# Fitting a nanobody to the strands of a DUF4352 domain

An exposed β-strand poses two chemical problems for a binder. Its backbone amides and carbonyls need precisely aligned partners, while the side chains around it, some greasy and some charged, need neighbours of suitable size and polarity. Here a nanobody (VHH) faced such a site on a DUF4352 domain-containing protein from Eubacteriales. All structures and binding changes below were computed, not observed.

Target sequence: MLEKVGFELGEKKYVCISVRSTNGKPFDVTSAKYVLRNGEQEENLGTCEIMQKSDTETLLSALIQPMIKGGSYTLEFTYEIPPEILKHEVRIYVS

Starting nanobody: QVQLVESGGGLVQAGGSLRLSCAASGITTRLYSMAWYRQDPGKQRALVARIYGEGIMIYDDSVKGRFTISRDNAKNTVHLQMNSLKPEDTAVYYCNAYDDVTDEEYWGQGTQVTVSS

Predicted structure:
Amino acid sequence: MLEKVGFELGEKKYVCISVRSTNGKPFDVTSAKYVLRNGEQEENLGTCEIMQKSDTETLLSALIQPMIKGGSYTLEFTYEIPPEILKHEVRIYVS
Amino acid sequence: QVQLVESGGGLVQAGGSLRLSCAASGITTRLYSMAWYRQDPGKQRALVARIYGEGIMIYDDSVKGRFTISRDNAKNTVHLQMNSLKPEDTAVYYCNAYDDVTDEEYWGQGTQVTVSS
Repeated sequence: MLEKVGFELGEKKYVCISVRSTNGKPFDVTSAKYVLRNGEQEENLGTCEIMQKSDTETLLSALIQPMIKGGSYTLEFTYEIPPEILKHEVRIYVS
Repeated sequence: QVQLVESGGGLVQAGGSLRLSCAASGITTRLYSMAWYRQDPGKQRALVARIYGEGIMIYDDSVKGRFTISRDNAKNTVHLQMNSLKPEDTAVYYCNAYDDVTDEEYWGQGTQVTVSS
């Protein structure tokens, strides 16, 4: 199932994702960034706030304000748990 | 018949904490999202926080860092941990759930949160 997060046009809200260890091993996220795209256009980008909740769970936060109603928005998180570089995409619908 | 039952509201002094809980009953499927809204007198309900099934959360700018939404997917239960409460957080808080299979939205009866200075 593809998760699609809803915004009303002009809303400015944090989108947060939870990164969790599936094998119980501790991990650290050493960097995280986000890009908000409407189709091919990068509307907004920045660094995520990184909040370690436990040895096995970390939250990544992006503050976004999509400005185009009904667009084909994606919010892409890119984060590092060395030596890996990982990505997660959230689809956004703006009404 | 789906019912959302809120609990955990009440009176608290500024700087204090409350934990709101909402349990959904009468549903056999996993809810797509669960959320907390607030309503001030004479105004429309406003989203405070929403949580989706795979660990995606939305927060209003005014509560980020103070409030934490969480859910227990197995029990269709959502919580709102409210820390560092301010008098302006005073409102009726409503639980909301959305079932994307039936395209139905559900609301609780609301719970009063009052923060005194």

Numbering runs sequentially along each chain rather than by an antibody scheme. In the starting model, binder CDR2 residues Gly55, Met57 and Tyr59 made backbone-to-backbone hydrogen bonds with target Ser18, Cys16 and Tyr14, respectively. Every mutation was made in the binder, on the best design so far, called the parent.

## 1. Gly55Leu

Gly55 touched the target only through its backbone bond to Ser18. Gly55Leu was predicted to leave binding about unchanged, and the parent was retained. Leucine kept that bond and added packing against target Arg20, apparently without net benefit.

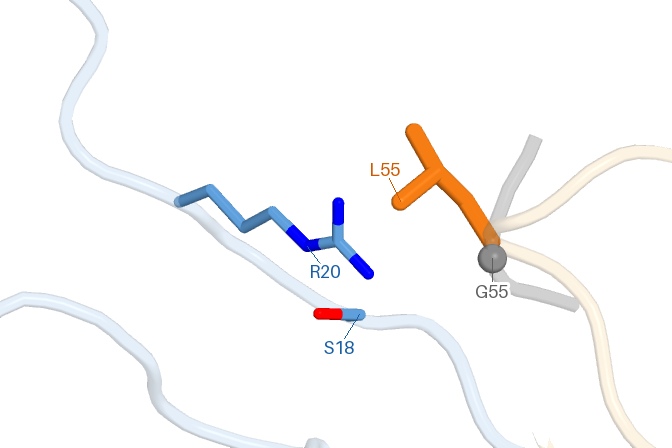
Gly55Leu beside target Ser18 and Arg20, with the old residue gray, the new one orange and target residues blue. These views use one predicted model apiece and draw its polar contacts as dashes; the text counts only contacts that most of the models share.

## 2. Glu54His

Glu54, in CDR2, lay against target Glu3 and hydrogen-bonded to it through the backbone. Carrying Glu54His, the binder formed a far weaker predicted interaction than the parent. No reliable complex emerged. Histidine can make the same backbone bond, so the contacts did not explain the loss.

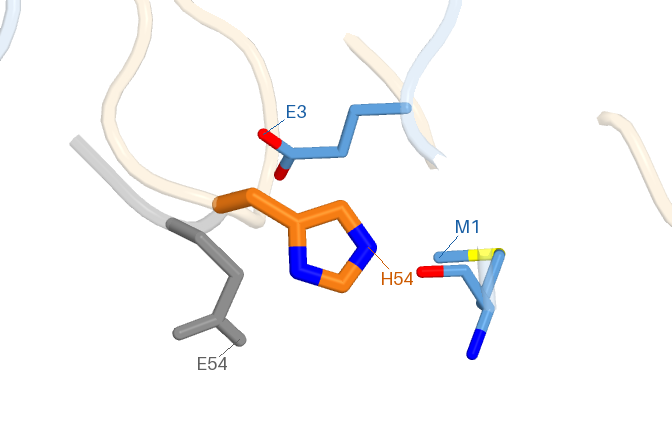
Glu54His with target Met1 and Glu3.

## 3. Tyr52His, Ile56Met, Tyr59Ala and Asp100Asn

In CDR2, Tyr52 rested on target Val5 and hydrogen-bonded to the Gly6 backbone, Ile56 touched target Glu3 and Val90, and Tyr59 packed against target Cys16. CDR3's Asp100 had no stable contact. Next to the parent, this mutant was predicted to bind far worse, and its placement was uncertain. Losing two tyrosine rings may have removed too much contact surface.

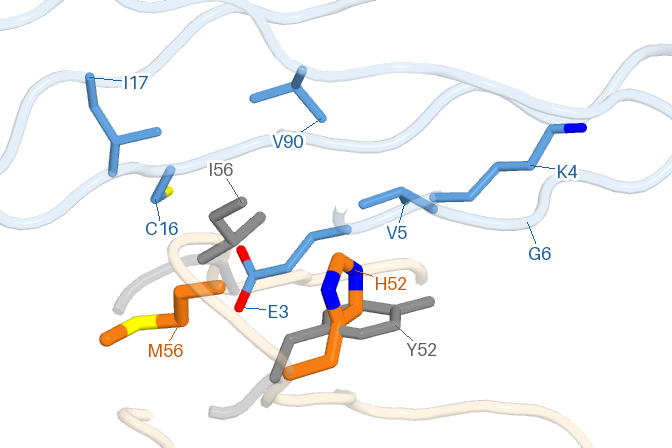
Ile56Met and Tyr52His near target Glu3, Val5, Gly6 and Val90.

## 4. Tyr32Ala, Tyr52Phe, Met57Ile and Tyr59Thr

Tyr32, in CDR1, hydrogen-bonded to the backbone of target Lys4. Tyr52 bonded to target Gly6, while Met57 and Tyr59 both lay against target Cys16. The mutant was expected to bind far less avidly than the parent and had no dependable binding mode. Phenylalanine lacks tyrosine's hydrogen-bonding hydroxyl, but that was only one of four possible causes.

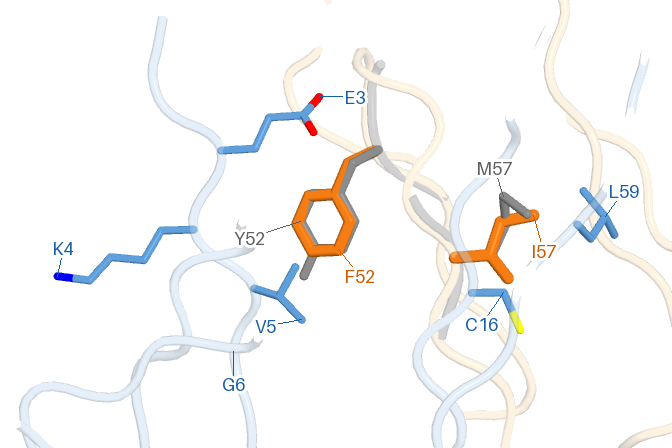
Tyr52Phe and Met57Ile near target Val5, Gly6 and Cys16.

## 5. Gly53Asn and Ile58Trp

In CDR2, Gly53 grazed target Glu3, and Ile58 nestled against target Val5, Lys13 and Val15. Together, the mutations severely hurt predicted binding, leaving the complex undefined. Tryptophan may have been too bulky, or asparagine may have disturbed a turn that relied on glycine's flexibility.

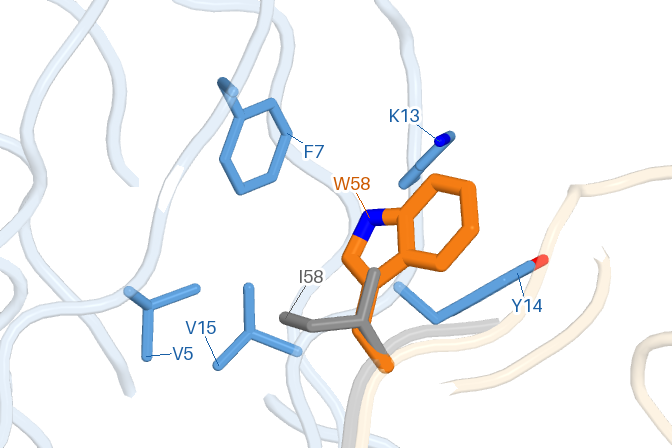
Ile58Trp among target Val5, Phe7, Lys13 and Val15.

## 6. Tyr59Asp

Tyr59 paired with the backbone of target Tyr14 and packed against Cys16. Carrying Tyr59Asp, the binder had a far weaker computed interaction than the parent and no trustworthy pose. Aspartate still offers the backbone groups, so the cost probably came from replacing a broad ring with a short, charged side chain.

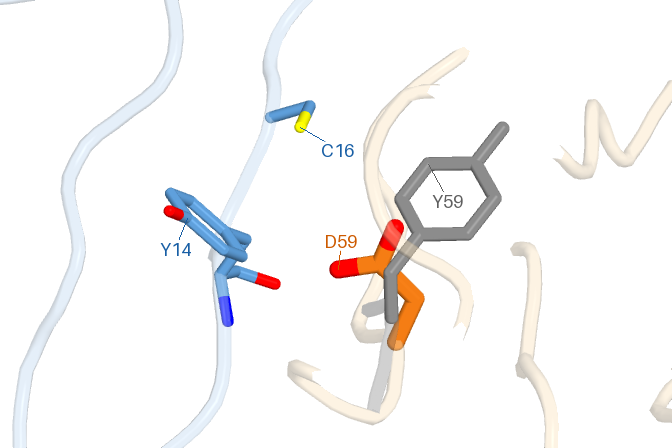
Tyr59Asp beside target Tyr14 and Cys16.

## 7. Ile58Arg

Ile58 faced two target valines, Val5 and Val15, as well as Lys13. Next to the parent, the Ile58Arg mutant was predicted to bind far worse. It could not be placed reliably. A long, positive side chain was probably ill suited to a spot bounded by hydrocarbon and another positive charge.

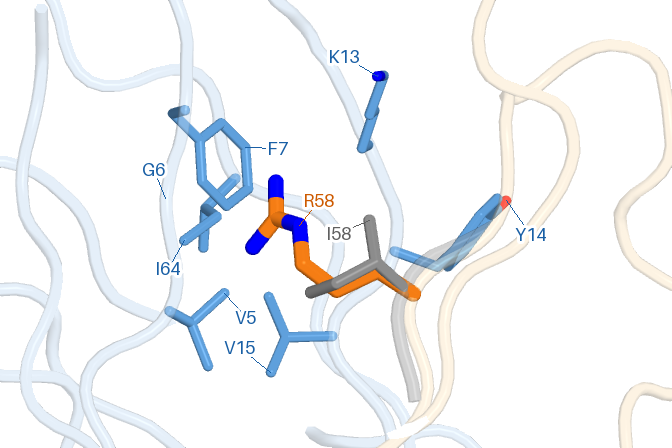
Ile58Arg among target Val5, Phe7, Lys13 and Val15.

## 8. Glu54Asp and Met57Gly

Glu54 contacted target Glu3, and Met57 both paired with and packed against target Cys16. The double mutant was expected to bind far less avidly than the parent, and no convincing complex was found. Glycine removes side-chain packing and tends to loosen a strand, although the shortened acid at 54 may also have contributed.

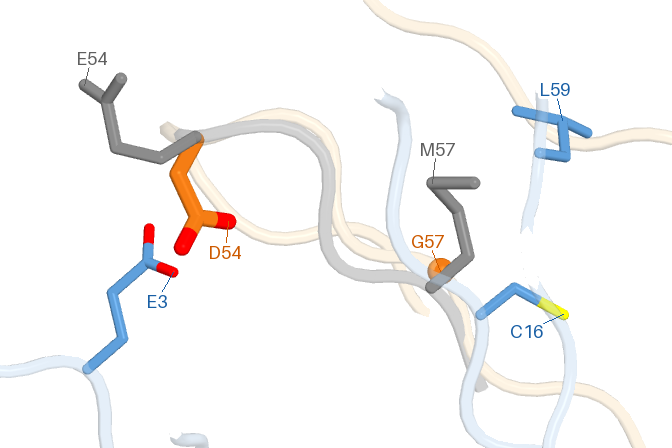
Glu54Asp and Met57Gly near target Glu3, Cys16 and Leu59.

## 9. Gly55Leu and Ile58Thr

Gly55 paired with target Ser18, and Ile58 touched target Val5, Lys13 and Val15. The two mutations helped predicted binding, and this mutant became the parent.

Leu55 kept the backbone bond and packed against target Ser18 and Arg20. Thr58 retained Lys13 and Val15 but gave up Val5, while binder framework residue Leu47 lost contact with Lys13. Because Gly55Leu alone had been neutral, threonine was the likely source of the gain. It keeps isoleucine's strand-favoring β-branch in a smaller, more polar form, which may have fitted better beside the lysine.

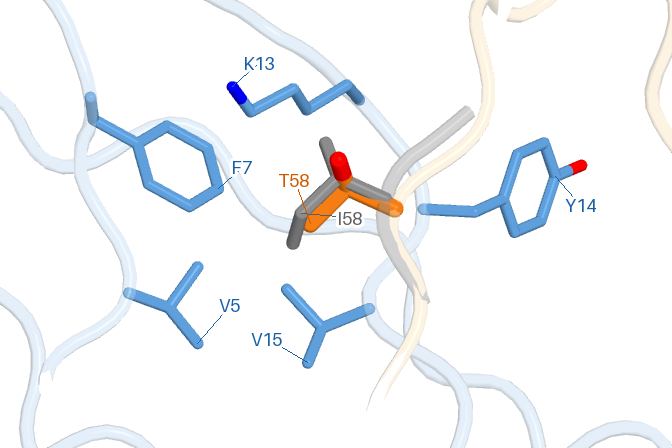
Ile58Thr among target Val5, Phe7, Lys13 and Val15.

## 10. Leu55Ser, Asp99Ser, Val101Asp and Thr102Leu

Leu55 lay against target Ser18 and Arg20, whereas the three CDR3 residues had no lasting target contacts. Carrying all four mutations, the binder formed a stronger predicted interaction than the parent and replaced it.

Ser55 kept the backbone bond but shed leucine's packing, and the backbone of binder Glu54 gained a hydrogen bond to target Arg20. Asp101 brushed target Met1; Ser99 and Leu102 made no steady contact. A smaller residue at 55 may have let the loop settle, but no single mutation could be credited.

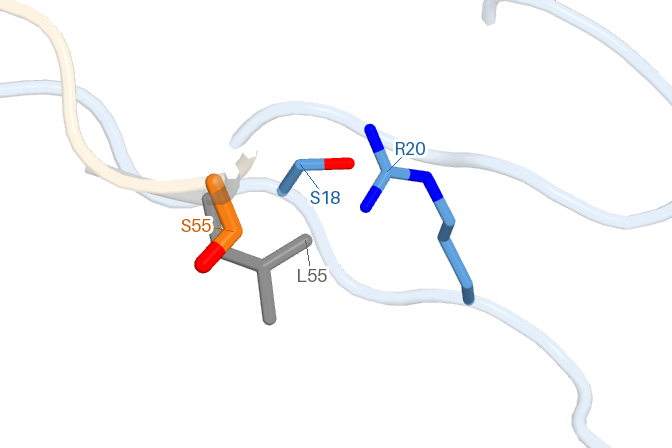
Leu55Ser beside target Ser18 and Arg20.

## 11. Thr58Asn and Tyr59Phe

Thr58 touched target Lys13 and Val15, and Tyr59 contacted target Tyr14 and Cys16. Next to the parent, the mutant was predicted to bind far worse, with no settled orientation. These seemingly mild changes removed a β-branch and a hydroxyl from adjacent strand positions, and either loss might have been responsible.

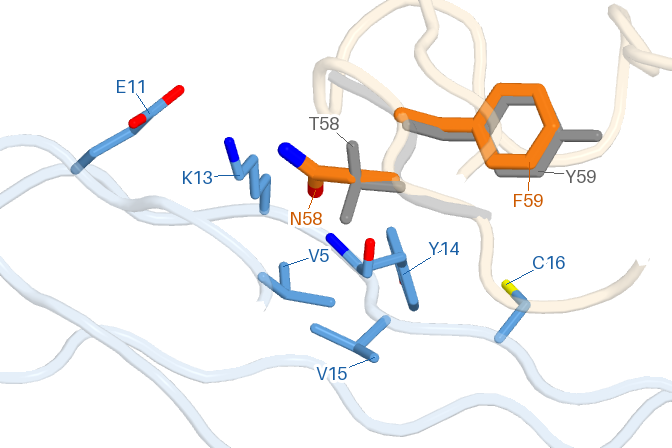
Thr58Asn and Tyr59Phe near target Lys13, Tyr14, Val15 and Cys16.

## 12. Tyr32Arg, Tyr52Ile, Asp100Asn and Asp101Asn

In this parent, Tyr32 packed against target Glu3 and bonded to the Lys4 backbone, Tyr52 engaged target Val5 and Gly6, and both aspartates grazed target Met1. The mutant was expected to bind far less avidly and yielded no reliable structure of the complex. The tyrosines had made the more substantial contacts, so their removal was the likelier cause.

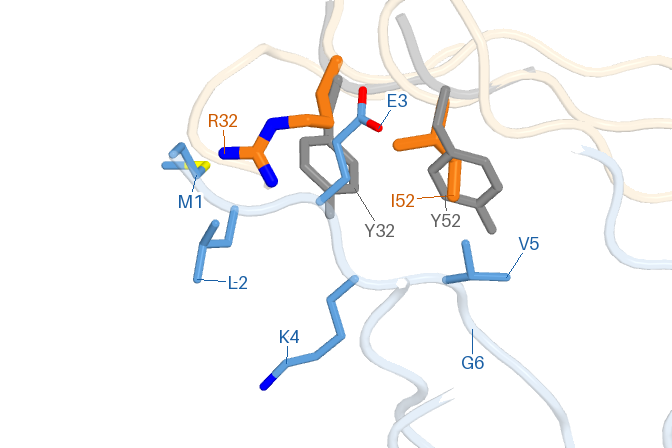
Tyr52Ile and Tyr32Arg near target Glu3, Lys4, Val5 and Gly6.

## 13. Ser55Phe and Ile56Trp

Ser55 paired with target Ser18, and Ile56 lay against target Glu3 and Val90. The mutations sharply reduced predicted binding and left the binder's position uncertain. Two adjacent aromatic rings may have crowded this end of the paired strands.

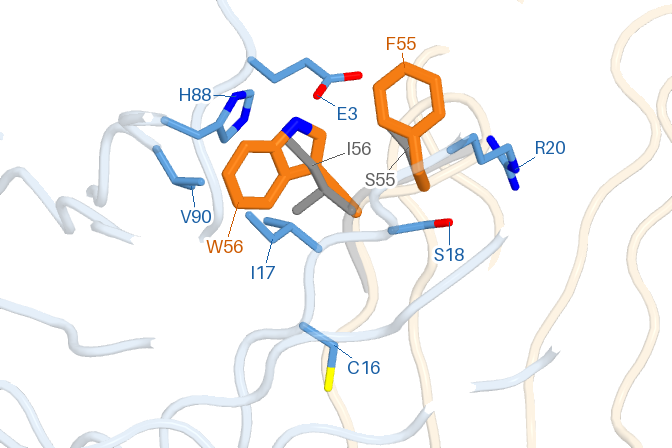
Ile56Trp and Ser55Phe near target Glu3, Ser18, Arg20 and Val90.

## 14. Tyr52Val and Ser55Asn

Tyr52 covered target Val5 and bonded to the Gly6 backbone, while Ser55 paired with target Ser18. Carrying both mutations, the binder had a far weaker modelled interaction than the parent and no credible pose. Valine has neither tyrosine's reach nor its hydroxyl, a plausible explanation, though asparagine was not tested separately.

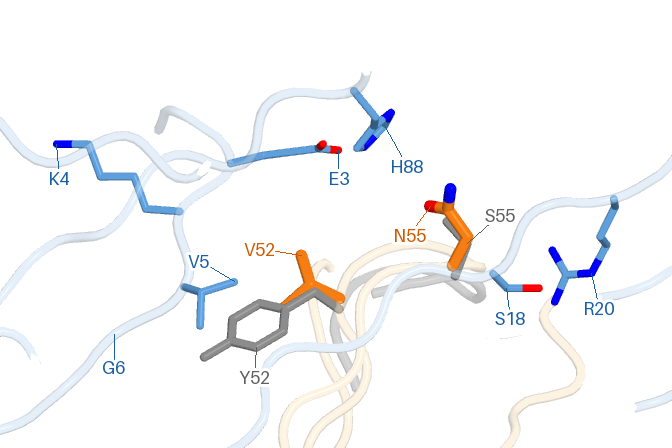
Ser55Asn and Tyr52Val near target Val5, Gly6, Ser18 and Arg20.

## 15. Met57Thr and Thr58Leu

Met57 packed against target Cys16, and Thr58 against target Lys13 and Val15. Next to the parent, this mutant was predicted to bind far worse, and its contacts could not be assigned. Threonine may have been too short at 57, or leucine the wrong shape at 58.

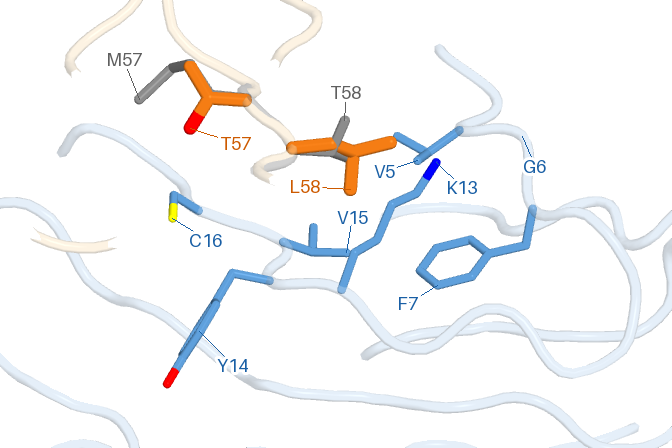
Thr58Leu and Met57Thr near target Val5, Lys13, Val15 and Cys16.

## 16. Ser55Asp, Thr58Ile, Ser99Asp and Asp101Val

Ser55 paired with target Ser18, Thr58 touched target Lys13 and Val15, Asp101 grazed target Met1, and Ser99 had no stable partner. The mutant was expected to bind far less avidly than the parent.

Asp55 kept the backbone bond and packed against Ser18, Ile58 regained target Val5, and neither Asp99 nor Val101 held a contact. The contacts did not explain the decline, although three of the mutations reversed changes from earlier improved mutants.

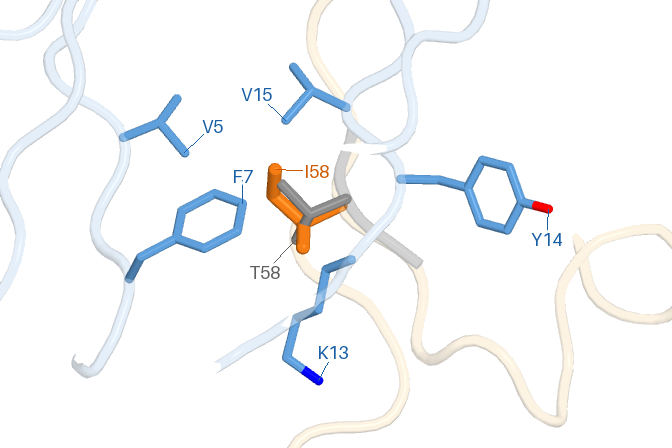
Thr58Ile among target Val5, Phe7, Lys13 and Val15.

## 17. Tyr32Asp

Tyr32 rested on target Glu3 and hydrogen-bonded to the Lys4 backbone. Tyr32Asp hurt predicted binding, though less severely than the preceding mutant. Aspartate only skimmed target Met1, and binder Tyr52 picked up packing against Glu3. Trading a ring for a negative charge near that glutamate was probably unfavorable.

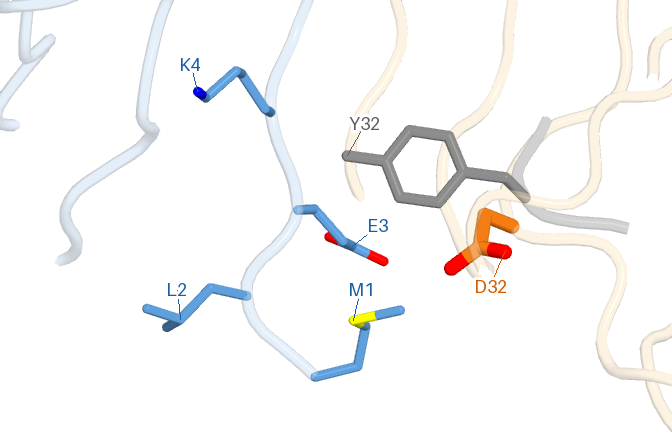
Tyr32Asp near target Met1, Leu2, Glu3 and Lys4.

## 18. Ser55Asp and Thr58Ile

Ser55 bonded to the backbone of target Ser18, and Thr58 lay against target Lys13 and Val15. Carrying these two mutations, the binder formed a far weaker predicted interaction than the parent.

Asp55 kept its backbone bond and even formed a salt bridge with target Arg20, while Ile58 again reached target Val5. The pair thus sufficed for a large loss without the CDR3 changes of mutant 16. Isoleucine may have fitted less well than threonine, or the salt bridge may not have repaid the cost of stripping water from aspartate.

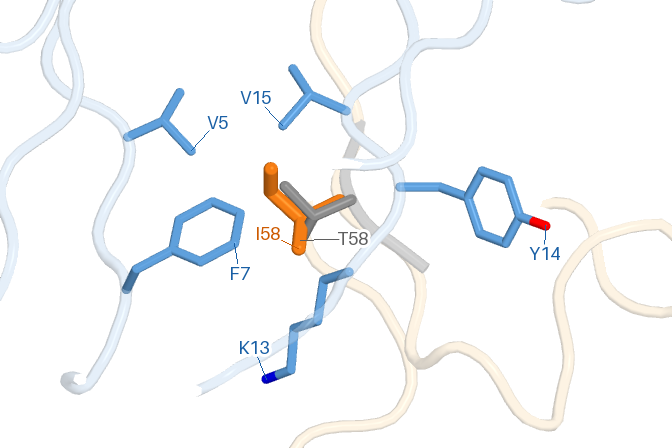
Thr58Ile with target Val5, Lys13, Tyr14 and Val15.

## 19. Thr29Phe

Thr29, in CDR1, had no persistent contact with the target. Next to the parent, the Thr29Phe mutant was predicted to bind better, and it was carried forward. Phenylalanine made no steady contact either, and binder Tyr32 lost its hydrogen bond to target Lys4. The contacts offered no explanation; an indirect effect on loop shape was possible.

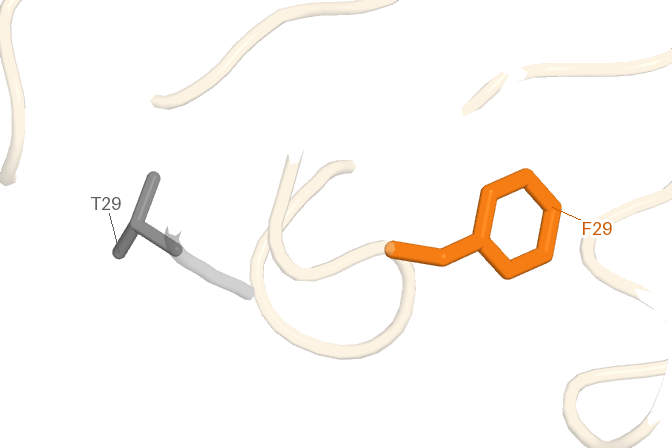
Thr29Phe, with no target residue close enough to be drawn.

## The best design and what the target wants

Mutant 19 was the best design, with a confidently modelled interface and far better predicted binding than the start. It carried Thr29Phe, Gly55Ser, Ile58Thr, Asp99Ser, Val101Asp and Thr102Leu.

Final sequence: QVQLVESGGGLVQAGGSLRLSCAASGITFRLYSMAWYRQDPGKQRALVARIYGESIMTYDDSVKGRFTISRDNAKNTVHLQMNSLKPEDTAVYYCNAYSDDLDEEYWGQGTQVTVSS

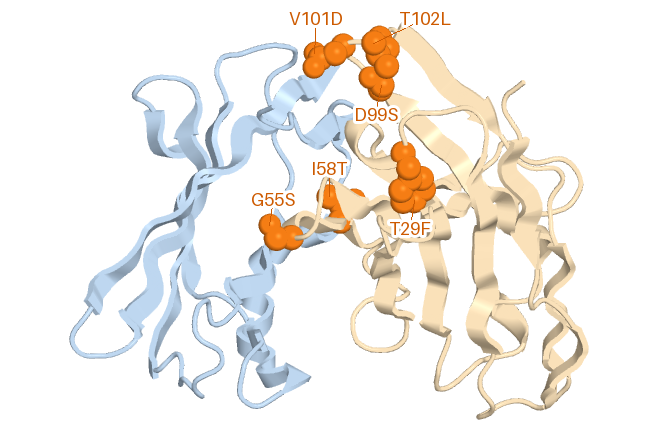
The whole final complex, with the target pale blue, the binder pale orange and side chains that differ from the start shown as orange spheres.

The predictions favored a CDR2 strand whose positions 55, 57 and 59 paired with the backbone of target Ser18, Cys16 and Tyr14. Along it, they favored small, neutral serine at 55, β-branched threonine at 58 against target Lys13 and Val15, and methionine at 57 and tyrosine at 59 against target Cys16. Tyr52 supplied a ring for target Glu3 and Val5 and a hydrogen bond to Gly6, while aliphatic Ile56 met target Val90. Of these, 52, 56 and 57 were changed only in combinations, so their individual requirements remained less certain.

Outside CDR2, binder framework residues Asp61 and Lys64 packed against target Tyr14, with Lys64 also forming a salt bridge to target Glu49. Neither was varied. Binder Asp101 touched target Met1, and Phe29 was favored without a direct contact.

The predictions argued against histidine at 54, arginine at 58 and aspartate at 32 or 59, and, less directly, against large aromatics at 55, 56 and 58. They favored a well-matched strand with modest side chains at 55 and 58 over one that simply added contacts.